Q: How does a binder grip a mostly helical surface where acids, bases and amides mingle with a few hydrophobic side chains? The target is bacterial small ribosomal subunit protein uS15, and the binder is a nanobody.

Target: MPITKEEKQNYVEQFGKDANDSGAPEVQVAILTHRIRELTNHVKDHKKDHHTRRGLVQLVSKRKKMLKYIMRTNAESYVNLVKELSIRG

Starting nanobody: EVQLVESGGGLVQAGGSLRLFCAASGFTIDLLRMAWLRQAPGKRREWVATITFSGDAEYADSVKDRFTISRDNAKNTVSLQMNSLKPEDTAIYFCARELRRLSDYGESNFKYWGQGTQVTVSS

Predicted structure:
């Protein structure tokens, strides 16, 4: 199921500094995490869908780059974010 | 079309148990903080329990060790197992989305209120 406007807004409210902080890197990591989980569940049922598997790898790589940025710019935010989203490096 | 629907309430004798369910539609609970609150007759709505995506749970002192909050992200549901029920647990129980991890537990920190389910504990 594609991510909805309401779901994106929920992540803005939870992970941004306020309800209008849609561009925050923490919010983008949350959105990526949502998509990664959705695609991960998809590939469990479609193990030979190599196009989707490639897309999943690209999303994981993008999230890793954003997490490195957050770690360099706000280490406290990085620690809280990875804990709340259950992300393992 | 965002909706939370509570169920599982009823009448139970003191010392008994009930399990409440909350079904979410129109959004996924997956990465969100979810909570139960309750409102006893003549009282303010009070926070009962919160569960995070990672499964960490927090409880009000009055229900600690008797209630267990859980979530099923695949079914998009939240549950509240209530054991050793007391007459003072009598209330309408509400499921809600908790906005901030820094909670003052006031009603403004919760969203997507359901209609509630009545729990009545007789002595």
């Amino acid at each position: 199921m594609p991510i909805t406007k309401e779901e994106k807004q929920n992540y803005v409210e939870q992970f941004g500094k306020d309800a209008n902080d849609s561009g925050a890197p923490e919010v983008q990591v949350a959105i990526l995490t949502h998509r990664i989980r959705e695609l991960t569940n998809h590939v469990k049922d479609h193990k030979k869908d190599h196009h989707t598997r490639r897309g999943l790898v690209q999303l994981v790589s993008k999230r890793k780059k954003m997490l490195k940025y957050i770690m360099r710019t706000n280490a406290e935010s990085y620690v809280n974010l990875v804990k709340e989203l259950s992300i393992r490096g | 079309e965002v909706q939370l629907v509570e169920s599982g309430g009823g009448l139970v004798q003191a010392g008994g148990s009930l399990r409440l369910f909350c079904a979410a539609s129109g959004f996924t609970i997956d990465l969100l903080r979810m909570a139960w609150l309750r409102q006893a007759p003549g009282k303010r709505r009070e926070w009962v329990a919160t569960i995070t995506f990672s499964g960490d749970a927090e409880y009000a002192d009055s229900v600690k060790d008797r209630f267990t909050i859980s979530r099923d992200n695949a079914k998009n549901t939240v549950s509240l197992q209530m054991n050793s029920l007391k007459p003072e647990d009598t209330a309408i129980y509400f499921c809600a989305r908790e906005l901030r991890r820094l909670s003052d537990y006031g009603e403004s920190n919760f969203k997507y209120w359901g209609q509630g389910t009545q729990v009545t504990v007789s002595s």

A: It has to replace the water around polar groups with suitable partners while covering the greasy ones. All structures and binding effects here are computed, not measured. Numbering is sequential along each chain, without an antibody scheme, and residues are the nanobody's unless marked as the target's. Each step mutates the reference, the best design so far.

Q: True or false: with Leu32 to Val and Arg100 to Pro, the nanobody binds less well than at the start.

A: True, predicted binding is far weaker, with no reliable pose. In CDR1, Leu32 rests against target Asn10 and Tyr11, which valine may struggle to reach. Arg100 only grazes target Lys17, but proline could distort CDR3.

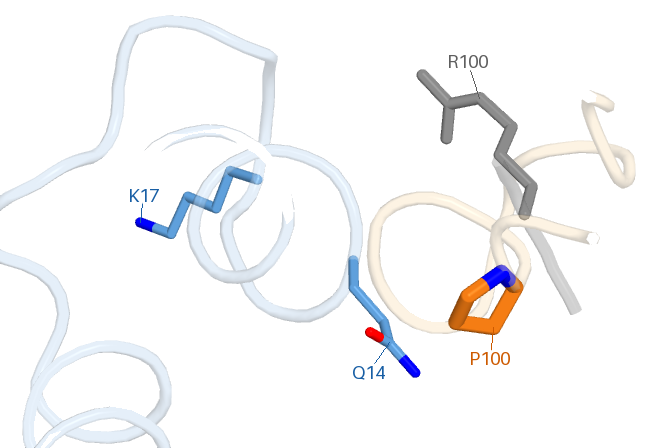
Arg100 to Pro near target Gln14 and Lys17, with the old side chain gray, the new orange and target residues blue. In every panel, a dashed line is a polar contact in that particular model; the text counts only contacts that most of the models share.

Q: I'm tempted to drop Ser54 to Asn with Arg97 to His. Would I miss a better binder?

A: Yes, it is predicted to bind better and becomes the reference. In CDR2, where serine hardly made contact, Asn54 hydrogen-bonds to the target's Lys83 backbone and leans on its Glu84. In CDR3, His97 gives up arginine's hydrogen bonds to target Asn10 and salt bridge to target Glu13, lying against target Asn10 and Gln14 instead. Lys111 gains a hydrogen bond to target Asn10. Either mutation could be responsible.

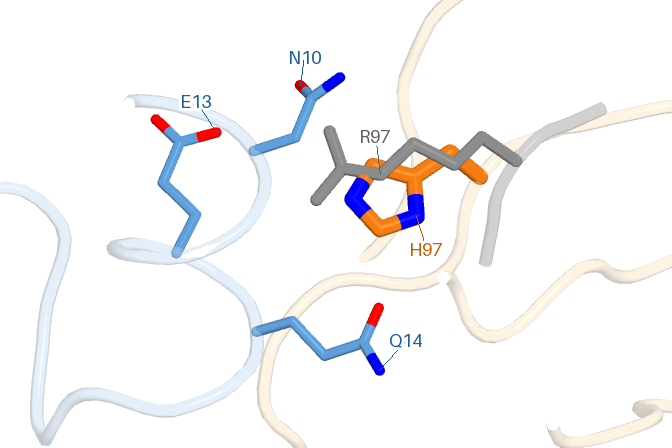
Arg97 to His beside target Asn10, Glu13 and Gln14.

Q: Could Leu32 to Lys with Asn54 to Asp boost affinity?

A: No, predicted binding falls steeply, leaving no trustworthy pose. Lysine probably buries a charge where leucine met target Tyr11, and aspartate may repel target Glu84.

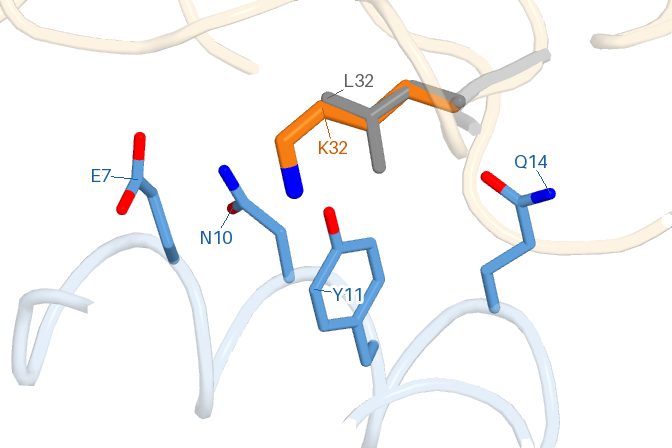
Leu32 to Lys, overlaid on the earlier pose, near target Asn10 and Tyr11.

Q: Is Asp56 to Ser with Tyr112 to Trp predicted to strengthen or weaken binding?

A: To weaken it greatly, with no dependable pose. Serine cannot keep Asp56's salt bridge from CDR2 to target Lys83. In CDR3, Tyr112 hydrogen-bonds to target Glu6 and Asn10, which bulkier tryptophan, lacking the hydroxyl, may fail to do.

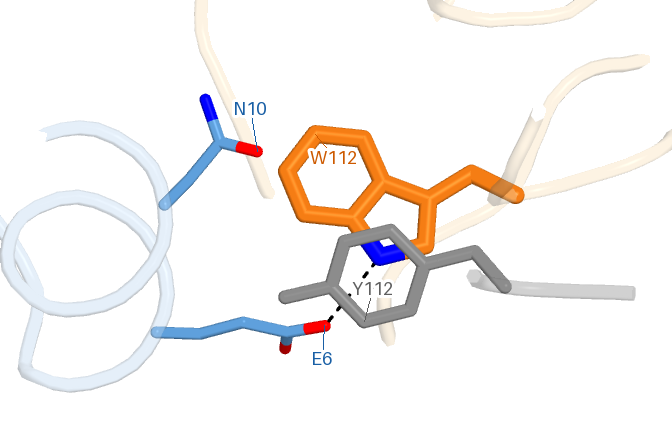
Tyr112 to Trp beside target Glu6 and Asn10.

Q: True or false: combining Thr52 to Tyr, Glu98 to Gln, Arg100 to Asn and Leu102 to Tyr weakens binding.

A: False, predicted binding improves, making this the reference. In CDR2, Tyr52 lies against target Glu84, which threonine only brushed. In CDR3, Asn100 retains contacts with target Glu13 and Gln14 and adds a hydrogen bond to the target's Gly16 backbone. Position 98 still skims target Gln14, and 102 still has no lasting contact. Elsewhere, Asp30 and His97 gain hydrogen bonds while Arg33 and His97 lose some packing. No single mutation can take the credit.

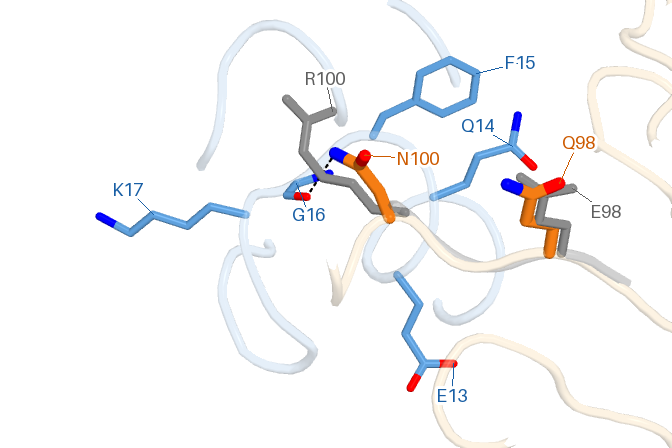
Arg100 to Asn and Glu98 to Gln near target Glu13, Gln14 and Gly16.

Q: Would skipping Asn54 to Gly with His97 to Arg mean missing a better binder?

A: No, skip it; predicted binding declines sharply. Glycine loses the hydrogen bond to target Lys83. Arg97 bonds with target Asn10 and Glu13 instead of target Gln14, while Lys111 loses its bond to target Asn10, perhaps through competition.

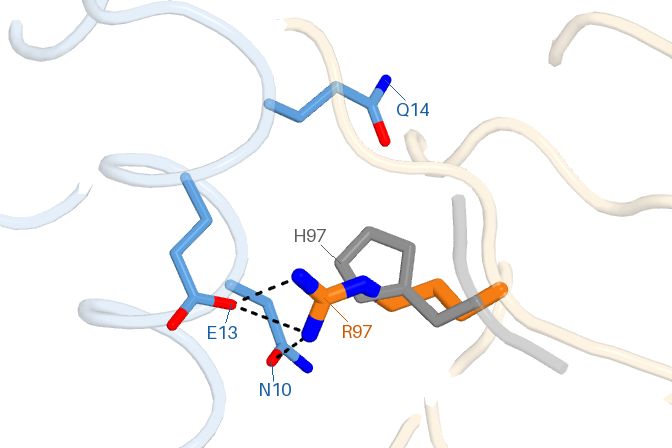
His97 to Arg beside target Asn10, Glu13 and Gln14.

Q: Could Asp56 to Trp with Arg101 to Asn tighten binding?

A: No, predicted binding stays about level, so the reference stands. Asp56 by now only grazes target Lys83, and neither new residue holds a contact. Arg101's salt bridge from CDR3 to target Glu13 therefore seems dispensable.

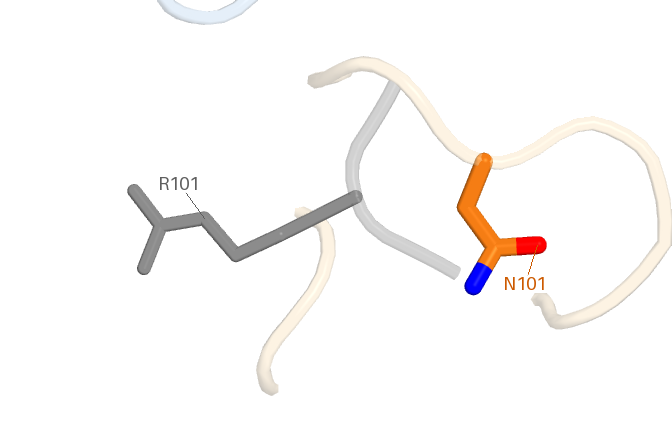
Arg101 to Asn, with the old binder overlaid on the new pose and no target residue close enough to draw.

Q: Do Leu32 to Thr, Arg33 to Asn, Phe53 to Val and Asn54 to Glu together strengthen or weaken binding?

A: They are predicted to weaken it severely, and the pose becomes uncertain. Arg33 in CDR1 pairs with target Glu84, so removing that charge while adding an acid at 54 may create repulsion. Smaller side chains probably also sacrifice Leu32's packing and Phe53's fit against target Arg37 and Leu85.

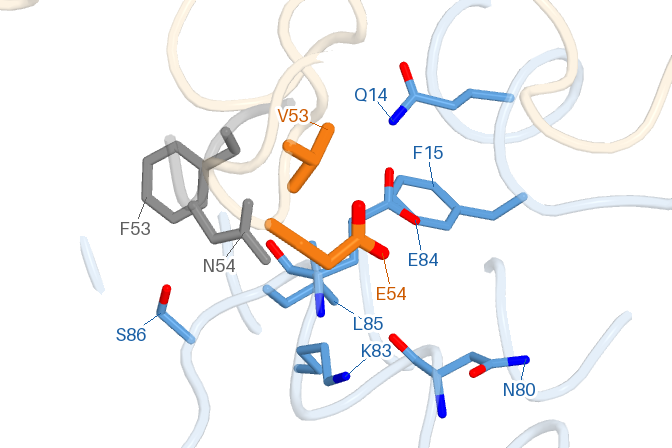
Asn54 to Glu and Phe53 to Val, overlaid on the earlier pose, near target Lys83, Glu84 and Leu85.

Q: True or false: Leu99 to Asp with Arg101 to Lys falls short of the reference.

A: True, far short in the prediction, with no credible pose. Both CDR3 positions adjoin target Glu13, Leu99 glancingly and Arg101 through its salt bridge. Since that bridge seems dispensable, an acid at 99 is the likelier problem.

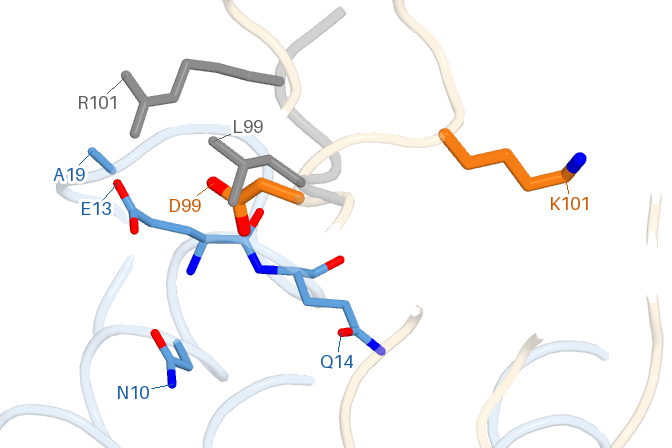
Arg101 to Lys and Leu99 to Asp, overlaid on the earlier pose, near target Glu13 and Gln14.

Q: If I drop Asp30 to Glu with Arg101 to Lys, do I miss a better binder?

A: Yes, keep it as the new reference; predicted binding improves. In CDR1, Glu30 loses a backbone hydrogen bond to target Tyr11 but keeps the salt bridge to target Arg37 and now also lies along that residue. Lys101 loses the bridge to target Glu13, so glutamate's extra reach is a plausible, unproven explanation.

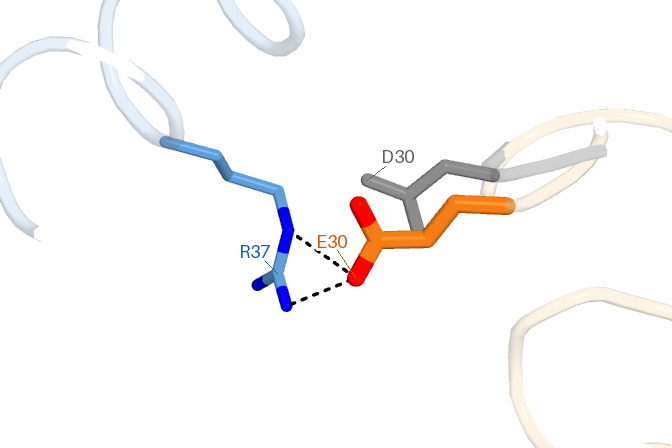
Asp30 to Glu beside target Arg37.

Q: Could Asn54 to Arg with His97 to Gly raise affinity?

A: No, expected affinity drops greatly, and no clear pose emerges. Glycine cannot supply histidine's contacts with target Asn10 and Gln14, and arginine may be too long to reproduce the bond to target Lys83.

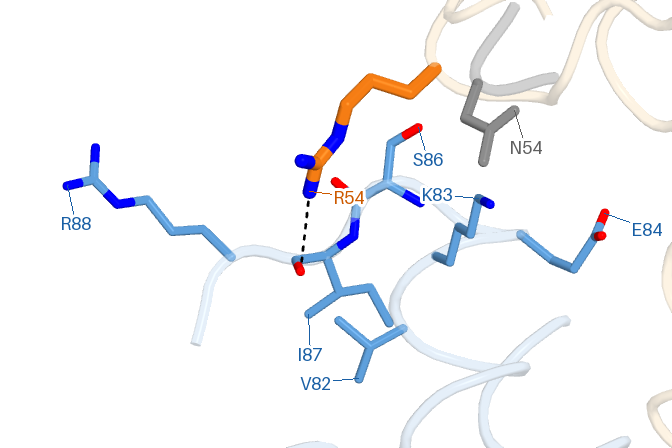
Asn54 to Arg near target Lys83, Glu84 and Ser86.

Q: Which way is binding predicted to move with Leu31 to Met and Asn54 to Asp?

A: Far downward, without a convincing pose. In CDR1, Leu31 nestles among target Tyr11, Thr33, His34 and Leu85, where flexible methionine may fit less snugly. Aspartate again brings an acid toward target Glu84.

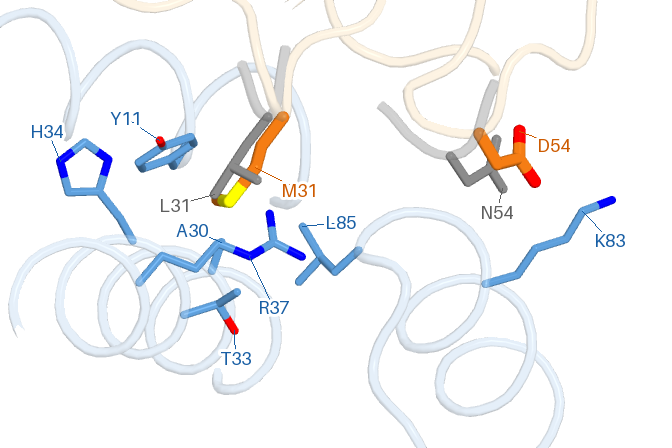
Leu31 to Met and Asn54 to Asp near target Tyr11, His34, Lys83 and Leu85.

Q: True or false: binding suffers with Thr28 to Arg, Asp56 to Tyr, Lys111 to Gln and Tyr112 to Asn.

A: True, predicted binding suffers badly, and the pose is unresolved. Gln111 cannot form lysine's salt bridge to target Glu13, and Asn112 lacks the ring that covers target Glu6 and Asn10. Thr28's backbone bond from CDR1 to target Glu7 may also be disturbed; position 56 probably matters less.

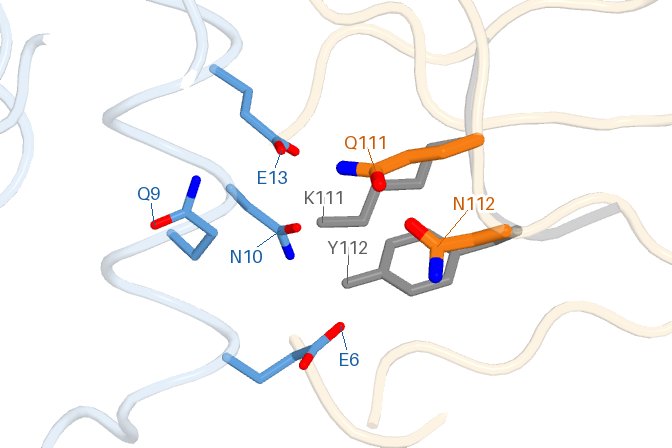
Lys111 to Gln and Tyr112 to Asn, overlaid on the earlier pose, near target Glu6, Asn10 and Glu13.

Q: Would I lose a better binder by discarding Leu32 to Tyr, Tyr52 to Arg, Phe53 to Arg and Tyr102 to Phe?

A: No, modelled binding is much worse, with no reliable pose. Tyr32 may crowd target Asn10 and Tyr11, Arg52 removes the ring against target Glu84, and Arg53 could repel target Arg37. Position 102 has no steady contact to lose.

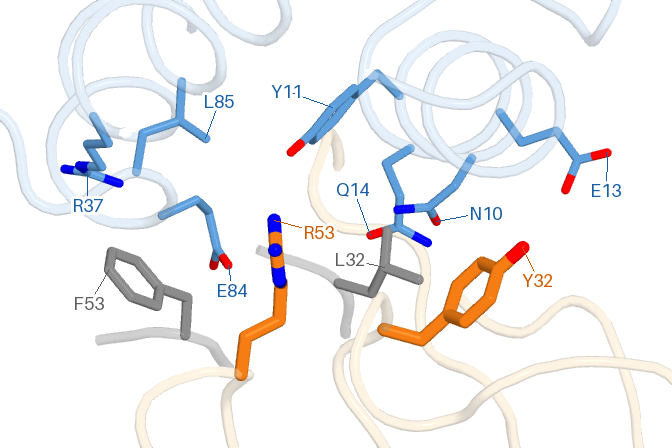
Phe53 to Arg and Leu32 to Tyr near target Asn10, Tyr11, Arg37 and Leu85.

Q: Could Tyr52 to Ser, Phe53 to Ser, His97 to Arg and Lys101 to Tyr boost binding?

A: No, predicted binding falls a long way. Ser53 hydrogen-bonds to the target's Glu84 backbone, and Leu31 and Asn54 gain contacts, but these apparently cannot replace aromatic packing against target Arg37, Glu84 and Leu85. Arg97 again bridges to target Glu13 while Lys111 loses its bond to target Asn10. Tyr101 finds no lasting partner.

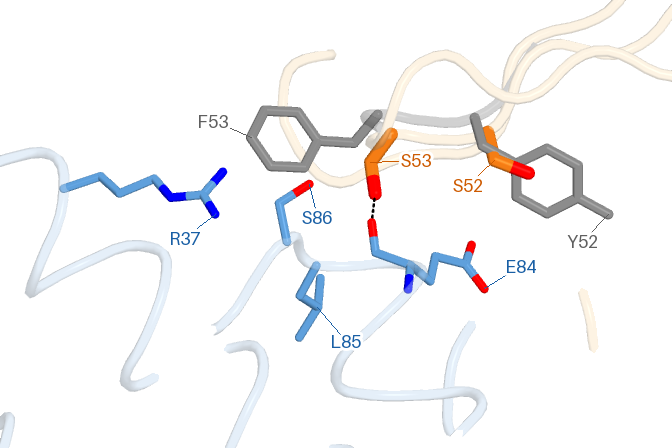
Phe53 to Ser and Tyr52 to Ser near target Arg37, Glu84 and Leu85.

Q: Is Leu31 to Thr with Asn54 to Glu predicted to strengthen or weaken binding?

A: To weaken it greatly, with no settled pose. Threonine probably underfills leucine's pocket, and glutamate may repel target Glu84.

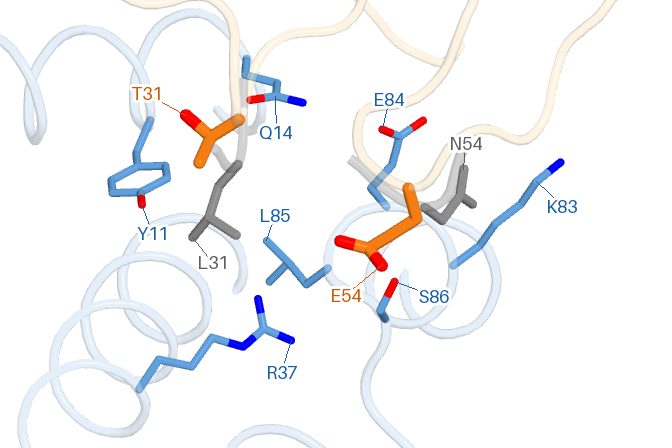
Leu31 to Thr and Asn54 to Glu near target Tyr11, Lys83, Glu84 and Leu85.

Q: Which design comes out best?

A: The reference from step ten, carrying Glu30, Tyr52, Asn54, His97, Gln98, Asn100, Lys101 and Tyr102. It is predicted to bind far better than the start, with a confidently modelled interface.

Its sequence: EVQLVESGGGLVQAGGSLRLFCAASGFTIELLRMAWLRQAPGKRREWVATIYFNGDAEYADSVKDRFTISRDNAKNTVSLQMNSLKPEDTAIYFCAHQLNKYSDYGESNFKYWGQGTQVTVSS

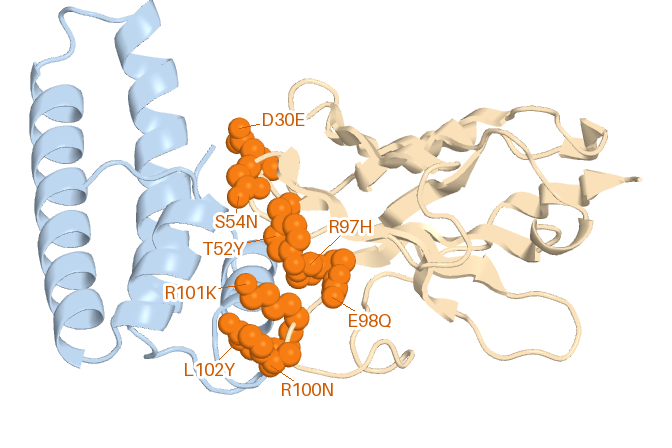
The final complex, with the target pale blue, the binder pale orange and side chains that differ from the start as orange spheres.

Q: What does this target want from a binder?

A: The predictions favor a hydrophobic center: Leu31 and Leu32 around target Tyr11, and aromatic rings at 52 and 53 against target Glu84, Arg37 and Leu85. Around it they favor matched charges, with Glu30 facing target Arg37, Arg33 facing target Glu84 and Lys111 facing target Glu13. Asn54, His97 and Tyr112 add hydrogen bonds, while 56 and 101 seem more tolerant.

They disfavor acids at 54 or 99, replacing either leucine, losing the rings at 52, 53 or 112, and returning to arginine at 97. Because every step combines mutations, these preferences for single positions remain inferences.